# Substitutions in a minibinder designed against RimP

The target was ribosome maturation factor RimP from a Bacteroidia bacterium.

Target sequence: MLTESEVKALVETWLAGYTADADFFVERVEVAGDAVRVYIDRDAGIGLEECATVSRGLSAMLESEGVDAELEVSSPGLSEPIEHPRIFRKRLGSGVELLLTNRQKVRGVLQGYDGQQVEVLVMVKERPEGKKRSRLVERLEAYPLEEIRSVRVSFDK

Starting binder sequence: MDRREKIYQIIQEELNYLLSQGQRIKRRIKRAKRKGGISKREERRLKRRLRRLQRKVGRDIRELYKKGIIDPKFYRRLIRFLRKVFRIID

Co-folded model of the target and the binder:
Amino acid sequence: MLTESEVKALVETWLAGYTADADFFVERVEVAGDAVRVYIDRDAGIGLEECATVSRGLSAMLESEGVDAELEVSSPGLSEPIEHPRIFRKRLGSGVELLLTNRQKVRGVLQGYDGQQVEVLVMVKERPEGKKRSRLVERLEAYPLEEIRSVRVSFDK
Amino acid sequence: MDRREKIYQIIQEELNYLLSQGQRIKRRIKRAKRKGGISKREERRLKRRLRRLQRKVGRDIRELYKKGIIDPKFYRRLIRFLRKVFRIID
């Protein structure tokens, strides 16, 4: 039986042969019973027809390797945590929600990611001196990855 | 890349995810029915979740079309694909 790591390697090899550039990548692979779930992404974005085409090709390849599994190919969902560096880069300028290890939630615009910390532009309340009313101001905050449990895209309309 | 294309890309990626979630639910229902291991209450719960996903995906596709982000040919392809994925919830 193939492990998740072994399946990932097969898929990555196939993807490299499918496209000449390094634009496609595997975000993750999950193996659950007889199901193989492959989450792929593309720096330039991935469309519905591309997922279907890749799914057919990967099914044929897995069958030729003797893997009898129910294959599922998709892009990562927006409700799922961002973990891959290329997805962080792709989401620069987008709204995100951070869940911190202290269980606090932070919402803001993703401004930076360097593999060690995440920078977010947040709106904070600030009370001007001598006034009882606060106002919202923008502040650039940096959170080390060890303080972050998860980062997710957030559509804050 | 212009803003319309960026928005289109994000929505298309989310549609990929939602469709795959629907297919997963569909396969779970079919497999459990063959083995007889799913309660009627759990089956109804899964079918309701699948219907909600179908409605959400359908609305998102129609909004893309109304906003002119996708052309009529692509819209019809997406709607046809959506119907195929969710057919078994009847």

All structures and binding outcomes described here were predicted by computation, and none was measured.

## Design 1: Y17H and R24N

With Y17H and R24N in the binder's first helix, computed binding went up, and this design became the running best. His17 kept the tyrosine's packing against target Pro76 and Gly77, but replaced its hydrogen bond to Glu80 with bonds to the backbone of Ser75 and Gly77. Arg24 had paired with target Glu72 and bonded to Tyr39 while lying near the like-charged Arg37. Neutral Asn24 avoided that repulsion, packed on Glu72 and bonded to the Val73 backbone. The binder also shifted, and neither substitution could be credited alone.

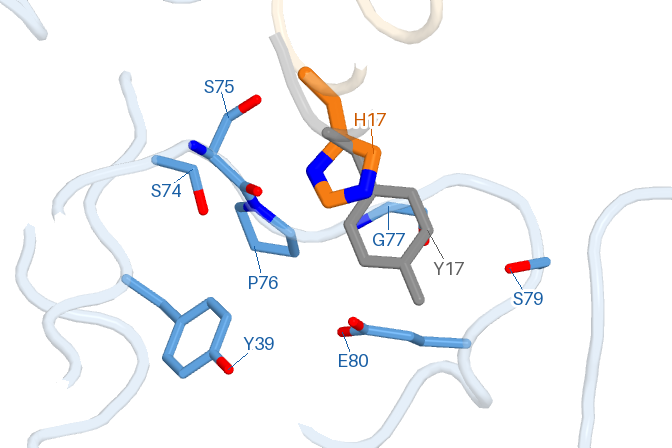
Y17H near target Ser75, Pro76, Gly77 and Glu80, with the old side chain gray, the new one orange and target residues blue. Only one of the repeated predictions is pictured each time, with dashes for its possible hydrogen bonds; the description keeps to bonds found in a majority of the models.

## Design 2: R27A and R31Y

Computed binding was essentially unchanged by R27A and R31Y, so neither was kept. Ala27 lost the arginine's hydrogen bond to target Ser55. Arg31 had formed a salt bridge with target Asp68 and bonded to the Ala69 backbone, whereas Tyr31 bonded to Asp34 and lay against Ala69 and Glu70. Either the exchanges balanced or these contacts mattered little.

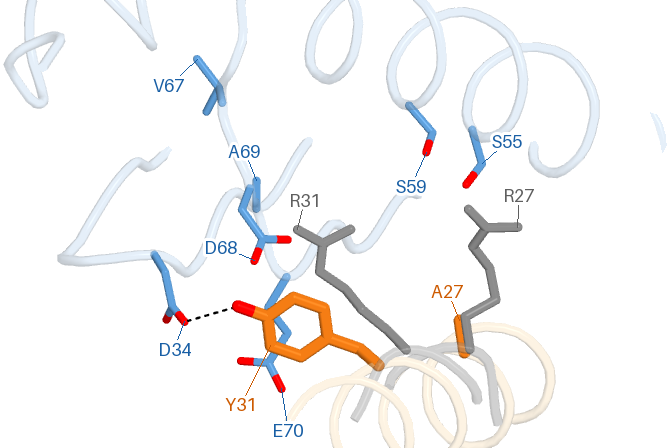
R27A and R31Y with target Asp34, Ser55, Asp68, Ala69 and Glu70.

## Design 3: E13Q and N16Q

E13Q and N16Q made the binder far less likely to bind, by the model, and were discarded. No reliable placement on the target emerged. In the running best, Glu13 formed salt bridges with target Lys90 and Arg91, despite the nearby Asp41, and Asn16 bonded to the Ile46 backbone. Removing the charge that faced the basic pair was a plausible cause, although lengthening residue 16 may have contributed.

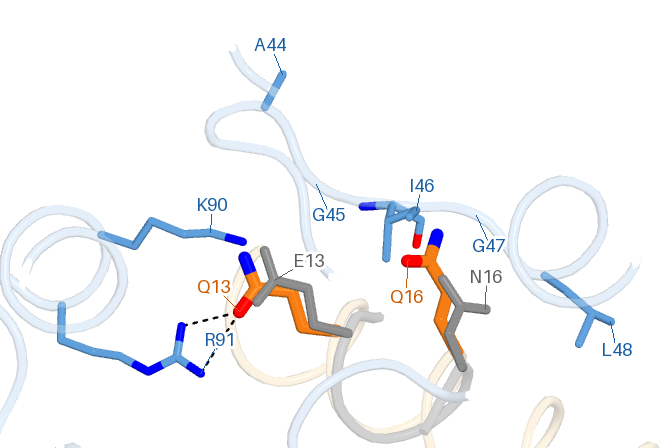
E13Q and N16Q with target Ile46, Lys90 and Arg91.

## Design 4: R27V

R27V alone left computed binding about level and was not adopted. Valine could not reproduce the arginine's hydrogen bond to target Ser55 and made no lasting contact. Binder Asn16 also lost its bond to the target's Ile46 backbone, suggesting that both bonds were dispensable.

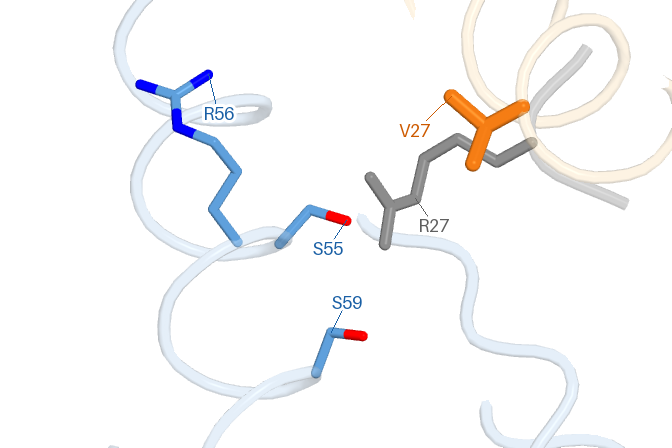
R27V near target Ser55, Arg56 and Ser59.

## Design 5: N24R and R28A

Computed binding went down with N24R and R28A, and the running best stood. The restored Arg24 formed a salt bridge with target Glu72, but gave up asparagine's bond to the Val73 backbone and again approached Arg37. Ala28 lost the salt bridge that Arg28 had made with Glu72. As in the first design, the comparison was consistent with a short neutral amide suiting position 24, without isolating it.

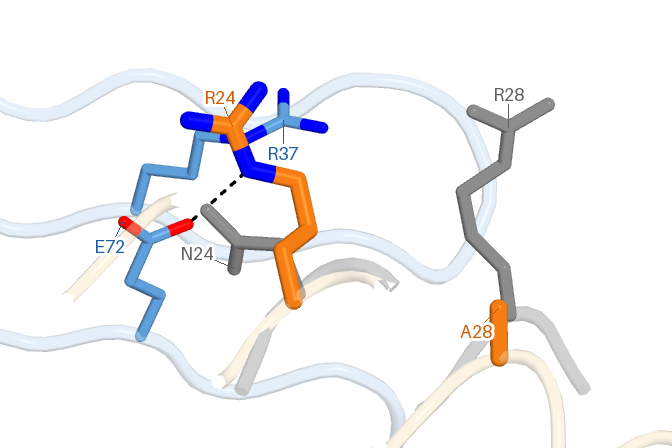
N24R and R28A with target Arg37 and Glu72, the old binder superimposed on the new pose.

## Design 6: I10V and E14L

The design carrying I10V and E14L was less likely to bind, by the model, and was set aside. Ile10 had packed against target Leu78, Arg91, Val153 and Phe155; the smaller valine retained only Phe155. Leu14 touched Leu78, Val153 and Phe155, but could not make glutamate's hydrogen bond to the Leu78 backbone. Its added nonpolar contact apparently did not make up for the losses.

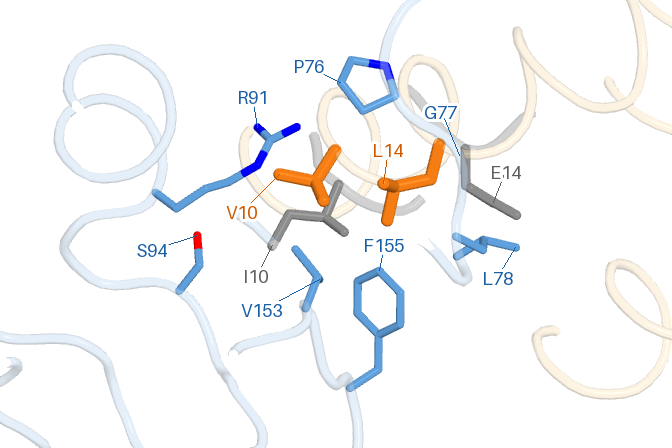
I10V and E14L with target Leu78, Arg91, Val153 and Phe155.

## Design 7: K6Y

On its own, K6Y sent computed binding down, so Lys6 was retained. The lysine had hydrogen-bonded to the backbone of target Leu92, while tyrosine bonded to and packed against Ser94. Nearby, binder Ile7 lost contact with target Phe155, and Ile10 with Arg91 and Val153. The rigid ring may have loosened the packing at this end of the helix.

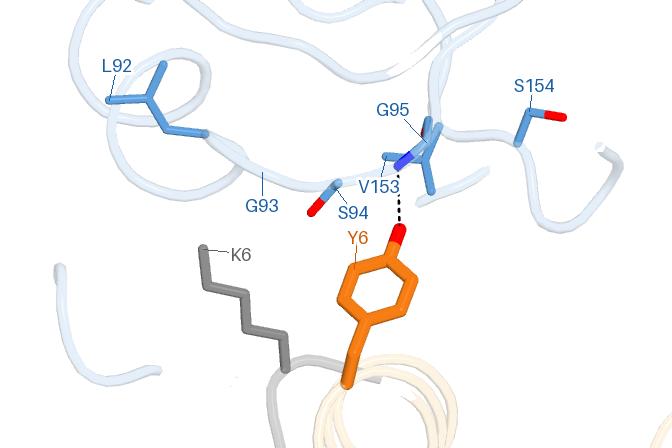
K6Y beside target Leu92, Gly93 and Ser94.

## Design 8: I10L and L82A

I10L and L82A together made the binder more likely to bind, by the model, and both entered the running best. Leu10 kept the contacts with target Leu78, Arg91 and Phe155 but not Val153, and binder Ile11 came into light contact with Phe155. Residue 82, in the third helix, had no persistent target contact in either form. Leucine's shape or its preference for helices may have helped, but the contacts offered no clear explanation.

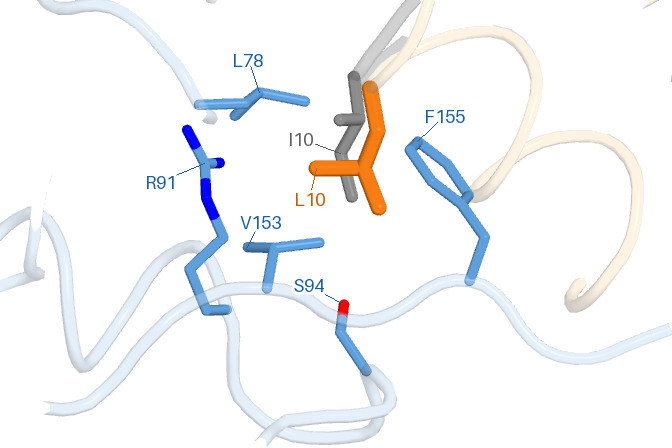
I10L among target Leu78, Arg91, Val153 and Phe155.

## Design 9: H17F and F81Y

After H17F and F81Y, computed binding went down, and both were dropped. Phe17 still lay against target Pro76 and Gly77, but had no polar atoms in its ring to replace histidine's bonds to the Ser75 and Gly77 backbone. Tyr81 lost the phenylalanine's contact with target Leu48. Neither tyrosine nor phenylalanine at position 17 had made those backbone bonds, suggesting that this loop preferred a small, polar ring.

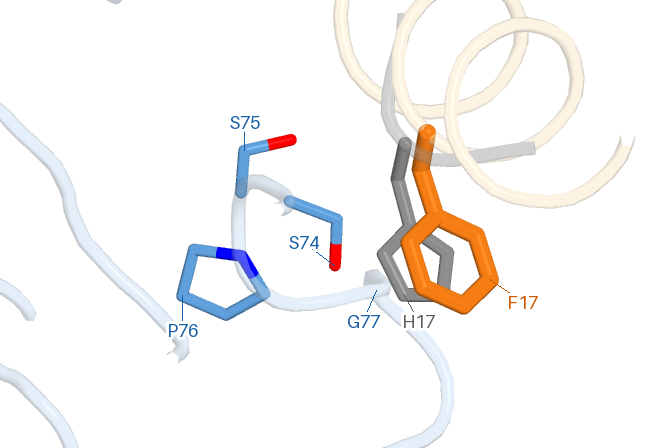
H17F against target Ser74, Ser75, Pro76 and Gly77.

## Design 10: R28I and F81D

R28I and F81D took computed binding up and were carried forward. Arg28 had formed salt bridges with target Glu70 and Glu72, whereas Ile28 simply packed against Glu70. Asp81 gave up the contact with target Leu48, so that contact appeared unnecessary. Elsewhere, binder Lys6 settled against target Gly93, and binder Lys35 switched from target Asp68 to Glu63. Exposed salt bridges often contribute little, but the gain itself was not evident from the contacts.

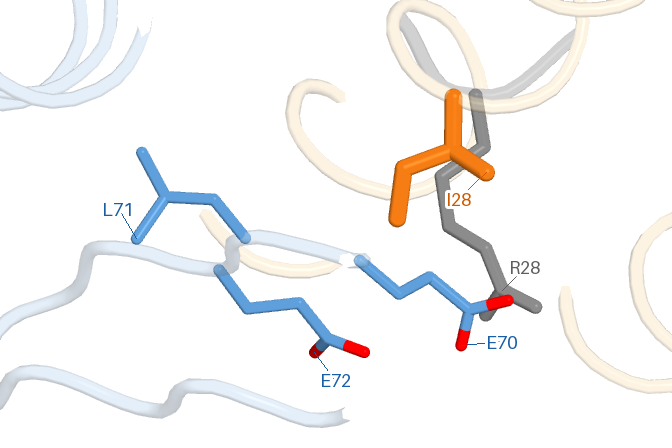
R28I beside target Glu70, Leu71 and Glu72.

## Design 11: I11L and E14K

Computed binding went down sharply when I11L was combined with E14K, and the pair was rejected. Leu11 packed on target Phe155, which isoleucine had only grazed. Lys14 still touched target Leu78 but lost the bond to its backbone, and binder His17 lost its bond to target Gly77. Reversing the charge at position 14 probably disturbed the binder's hold on this loop, though I11L was not tested separately.

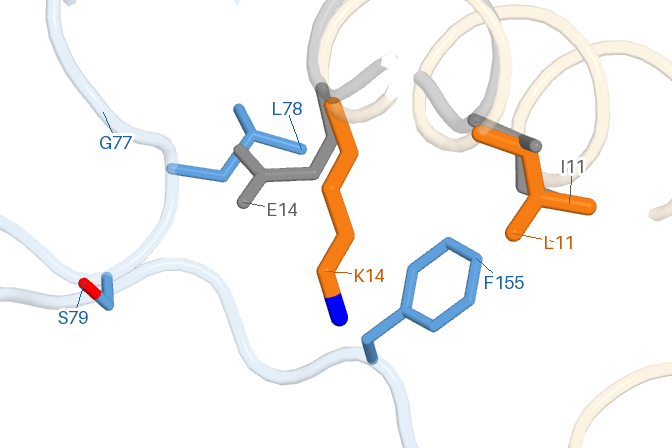
I11L and E14K with target Gly77, Leu78, Ser79 and Phe155.

## Design 12: L10V and Q23R

With L10V and Q23R, the binder was about as likely to bind, by the model, and the running best was unchanged. Val10 this time kept the packing on target Leu78, Arg91 and Phe155. Arg23 preserved glutamine's contact with target Leu48 and added a salt bridge to Glu49. Unless that bridge masked a cost, valine was tolerated, pointing to E14L as the likelier liability in design 6.

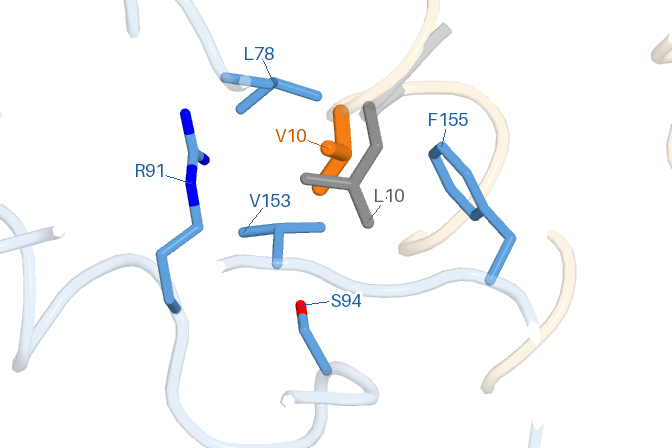
L10V among target Leu78, Arg91, Val153 and Phe155.

## Design 13: L10I and E14L

The combination of L10I and E14L was much less likely to bind, by the model, and was not retained. Ile10 added target Gly77 and Val153 to leucine's contacts, while Leu14 touched Leu78 without bonding to its backbone. The binder shifted, and its Gln23 left target Leu48. Since isoleucine had served at position 10 in earlier running bests, suspicion again fell mainly on the loss of Glu14.

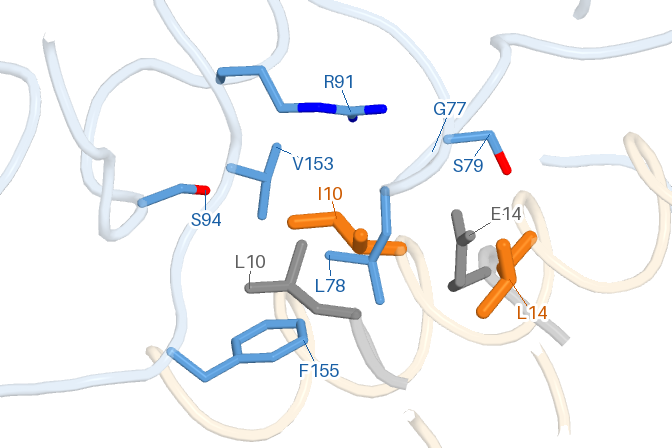
L10I and E14L with target Gly77, Leu78, Arg91, Val153 and Phe155.

## Design 14: L10F and E14R

L10F with E14R drove computed binding far down, and neither was kept. The model found no dependable binding arrangement, so new contacts could not be assigned. Phenylalanine may have been too bulky for Leu10's place among target Leu78, Arg91 and Phe155. Arginine also removed the carboxylate with which Glu14 had bonded to the Leu78 backbone. Either could have been responsible.

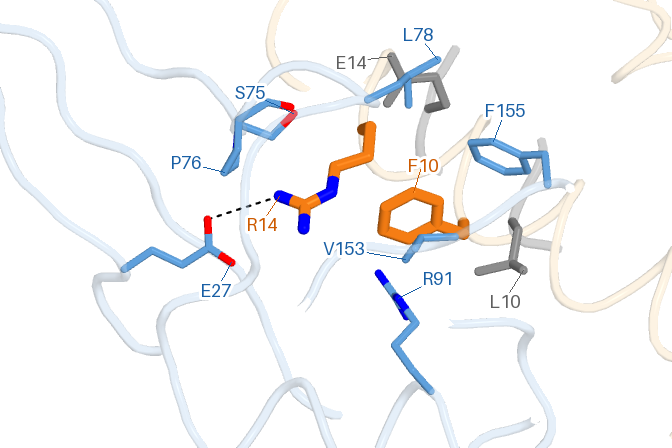
L10F and E14R with target Glu27, Leu78, Arg91 and Phe155.

## Design 15: L10F and N24D

Pairing L10F with N24D left the binder far less likely to bind, by the model, and the running best stayed in place. Its position on the target was again uncertain. Besides the possible crowding at residue 10, aspartate would have put a negative charge beside target Glu72 and removed the amide that bonded to the Val73 backbone. Phe10 was common to this design and the previous one, but was never examined alone.

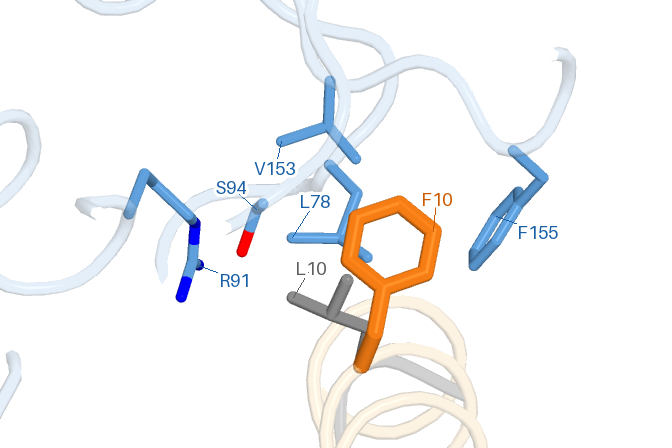
L10F with target Leu78, Arg91 and Phe155, the variant superimposed on the earlier design's pose.

## Design 16: E13D and R49Q

Computed binding went down for E13D and R49Q, which were both discarded. Asp13 preserved the salt bridges to target Lys90 and Arg91, although its shorter reach may have strained them. In the second helix, Gln49 lost the arginine's salt bridge to target Glu72. This was the more visible loss, but the two effects were not separated.

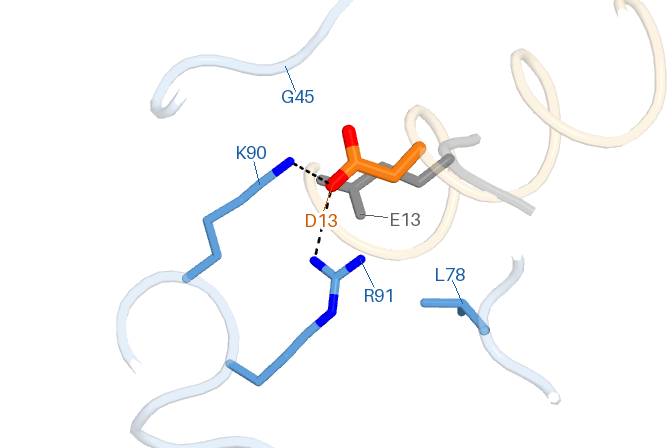
E13D with target Gly45, Leu78, Lys90 and Arg91.

## Design 17: R3P and R27Q

R3P and R27Q made little difference to computed binding and were not carried forward. Pro3 lost the arginine's contact with target Lys157, removing both packing and a like-charge encounter. Gln27 made neither of the arginine's hydrogen bonds, to target Ser55 and the Leu71 backbone. As with alanine and valine, position 27 appeared permissive.

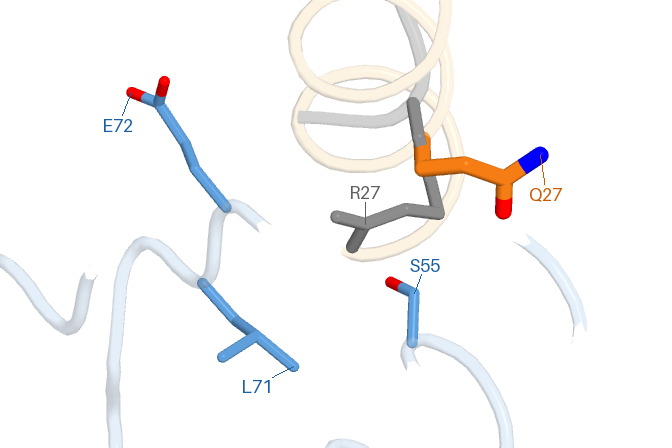
R27Q near target Ser55, Leu71 and Glu72.

## Design 18: E42R

With the single substitution E42R, computed binding went up, and the design became the running best. Glu42, in the second helix, had sat close to the like-charged target Glu70. Arg42 packed against that residue and formed a salt bridge with it, while binder Ile28 gained contact with target Glu72. Turning a repulsion into an attraction was the likely reason for the gain.

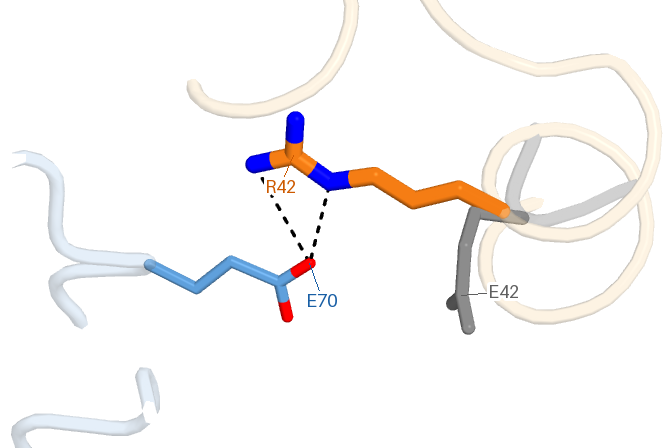
E42R beside target Glu70.

## The resulting design

Design 18 was the best overall, carrying I10L, Y17H, R24N, R28I, E42R, F81D and L82A. It was far more likely to bind, by the model, than the starting binder, and its interface was predicted with confidence.

Final binder sequence: MDRREKIYQLIQEELNHLLSQGQNIKRIIKRAKRKGGISKRRERRLKRRLRRLQRKVGRDIRELYKKGIIDPKFYRRLIRDARKVFRIID

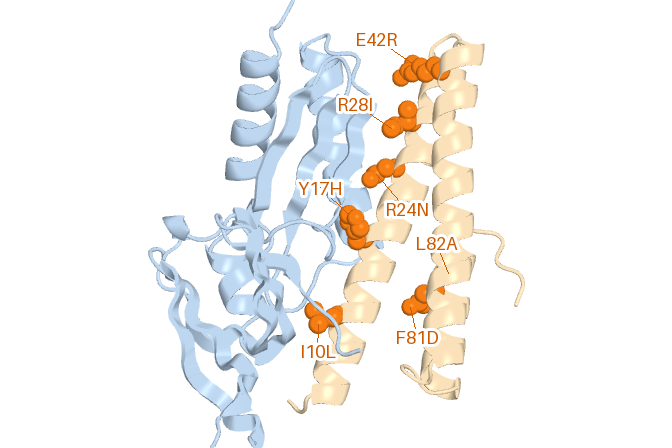
The whole final complex, with the target pale blue, the binder pale orange and side chains differing from the start shown as orange spheres.

## What the predictions favored against RimP

The binder's first helix carried most of the interface. Near its start, the predictions favored Lys6 over tyrosine at the target's Leu92 backbone, and aliphatic residues at positions 7, 10 and 11 against target Phe155. Leucine was retained at position 10, valine appeared tolerable, and both phenylalanine designs fared very poorly.

Further along, the favored side chains were polar: Glu13 facing target Lys90 and Arg91, Glu14 at the Leu78 backbone, His17 at the Ser75 and Gly77 backbone, and Asn24 at the Val73 backbone. Every design that replaced one of these had lower computed binding, though always with a second substitution present. The pattern argued against neutralizing or shortening Glu13, putting leucine or a positive charge at 14, removing the polar ring at 17, or placing a charge at 24.

At the target's acidic Glu70 and Glu72, the predictions favored isoleucine packing from position 28 and positive charge from Arg42, Arg45 and Arg49 in the second helix. An acidic residue at 42 was disfavored. Position 27 accepted varied side chains, and additional contacts elsewhere did not reliably raise computed binding, particularly when they came at the cost of hydrogen bonds to the target's backbone.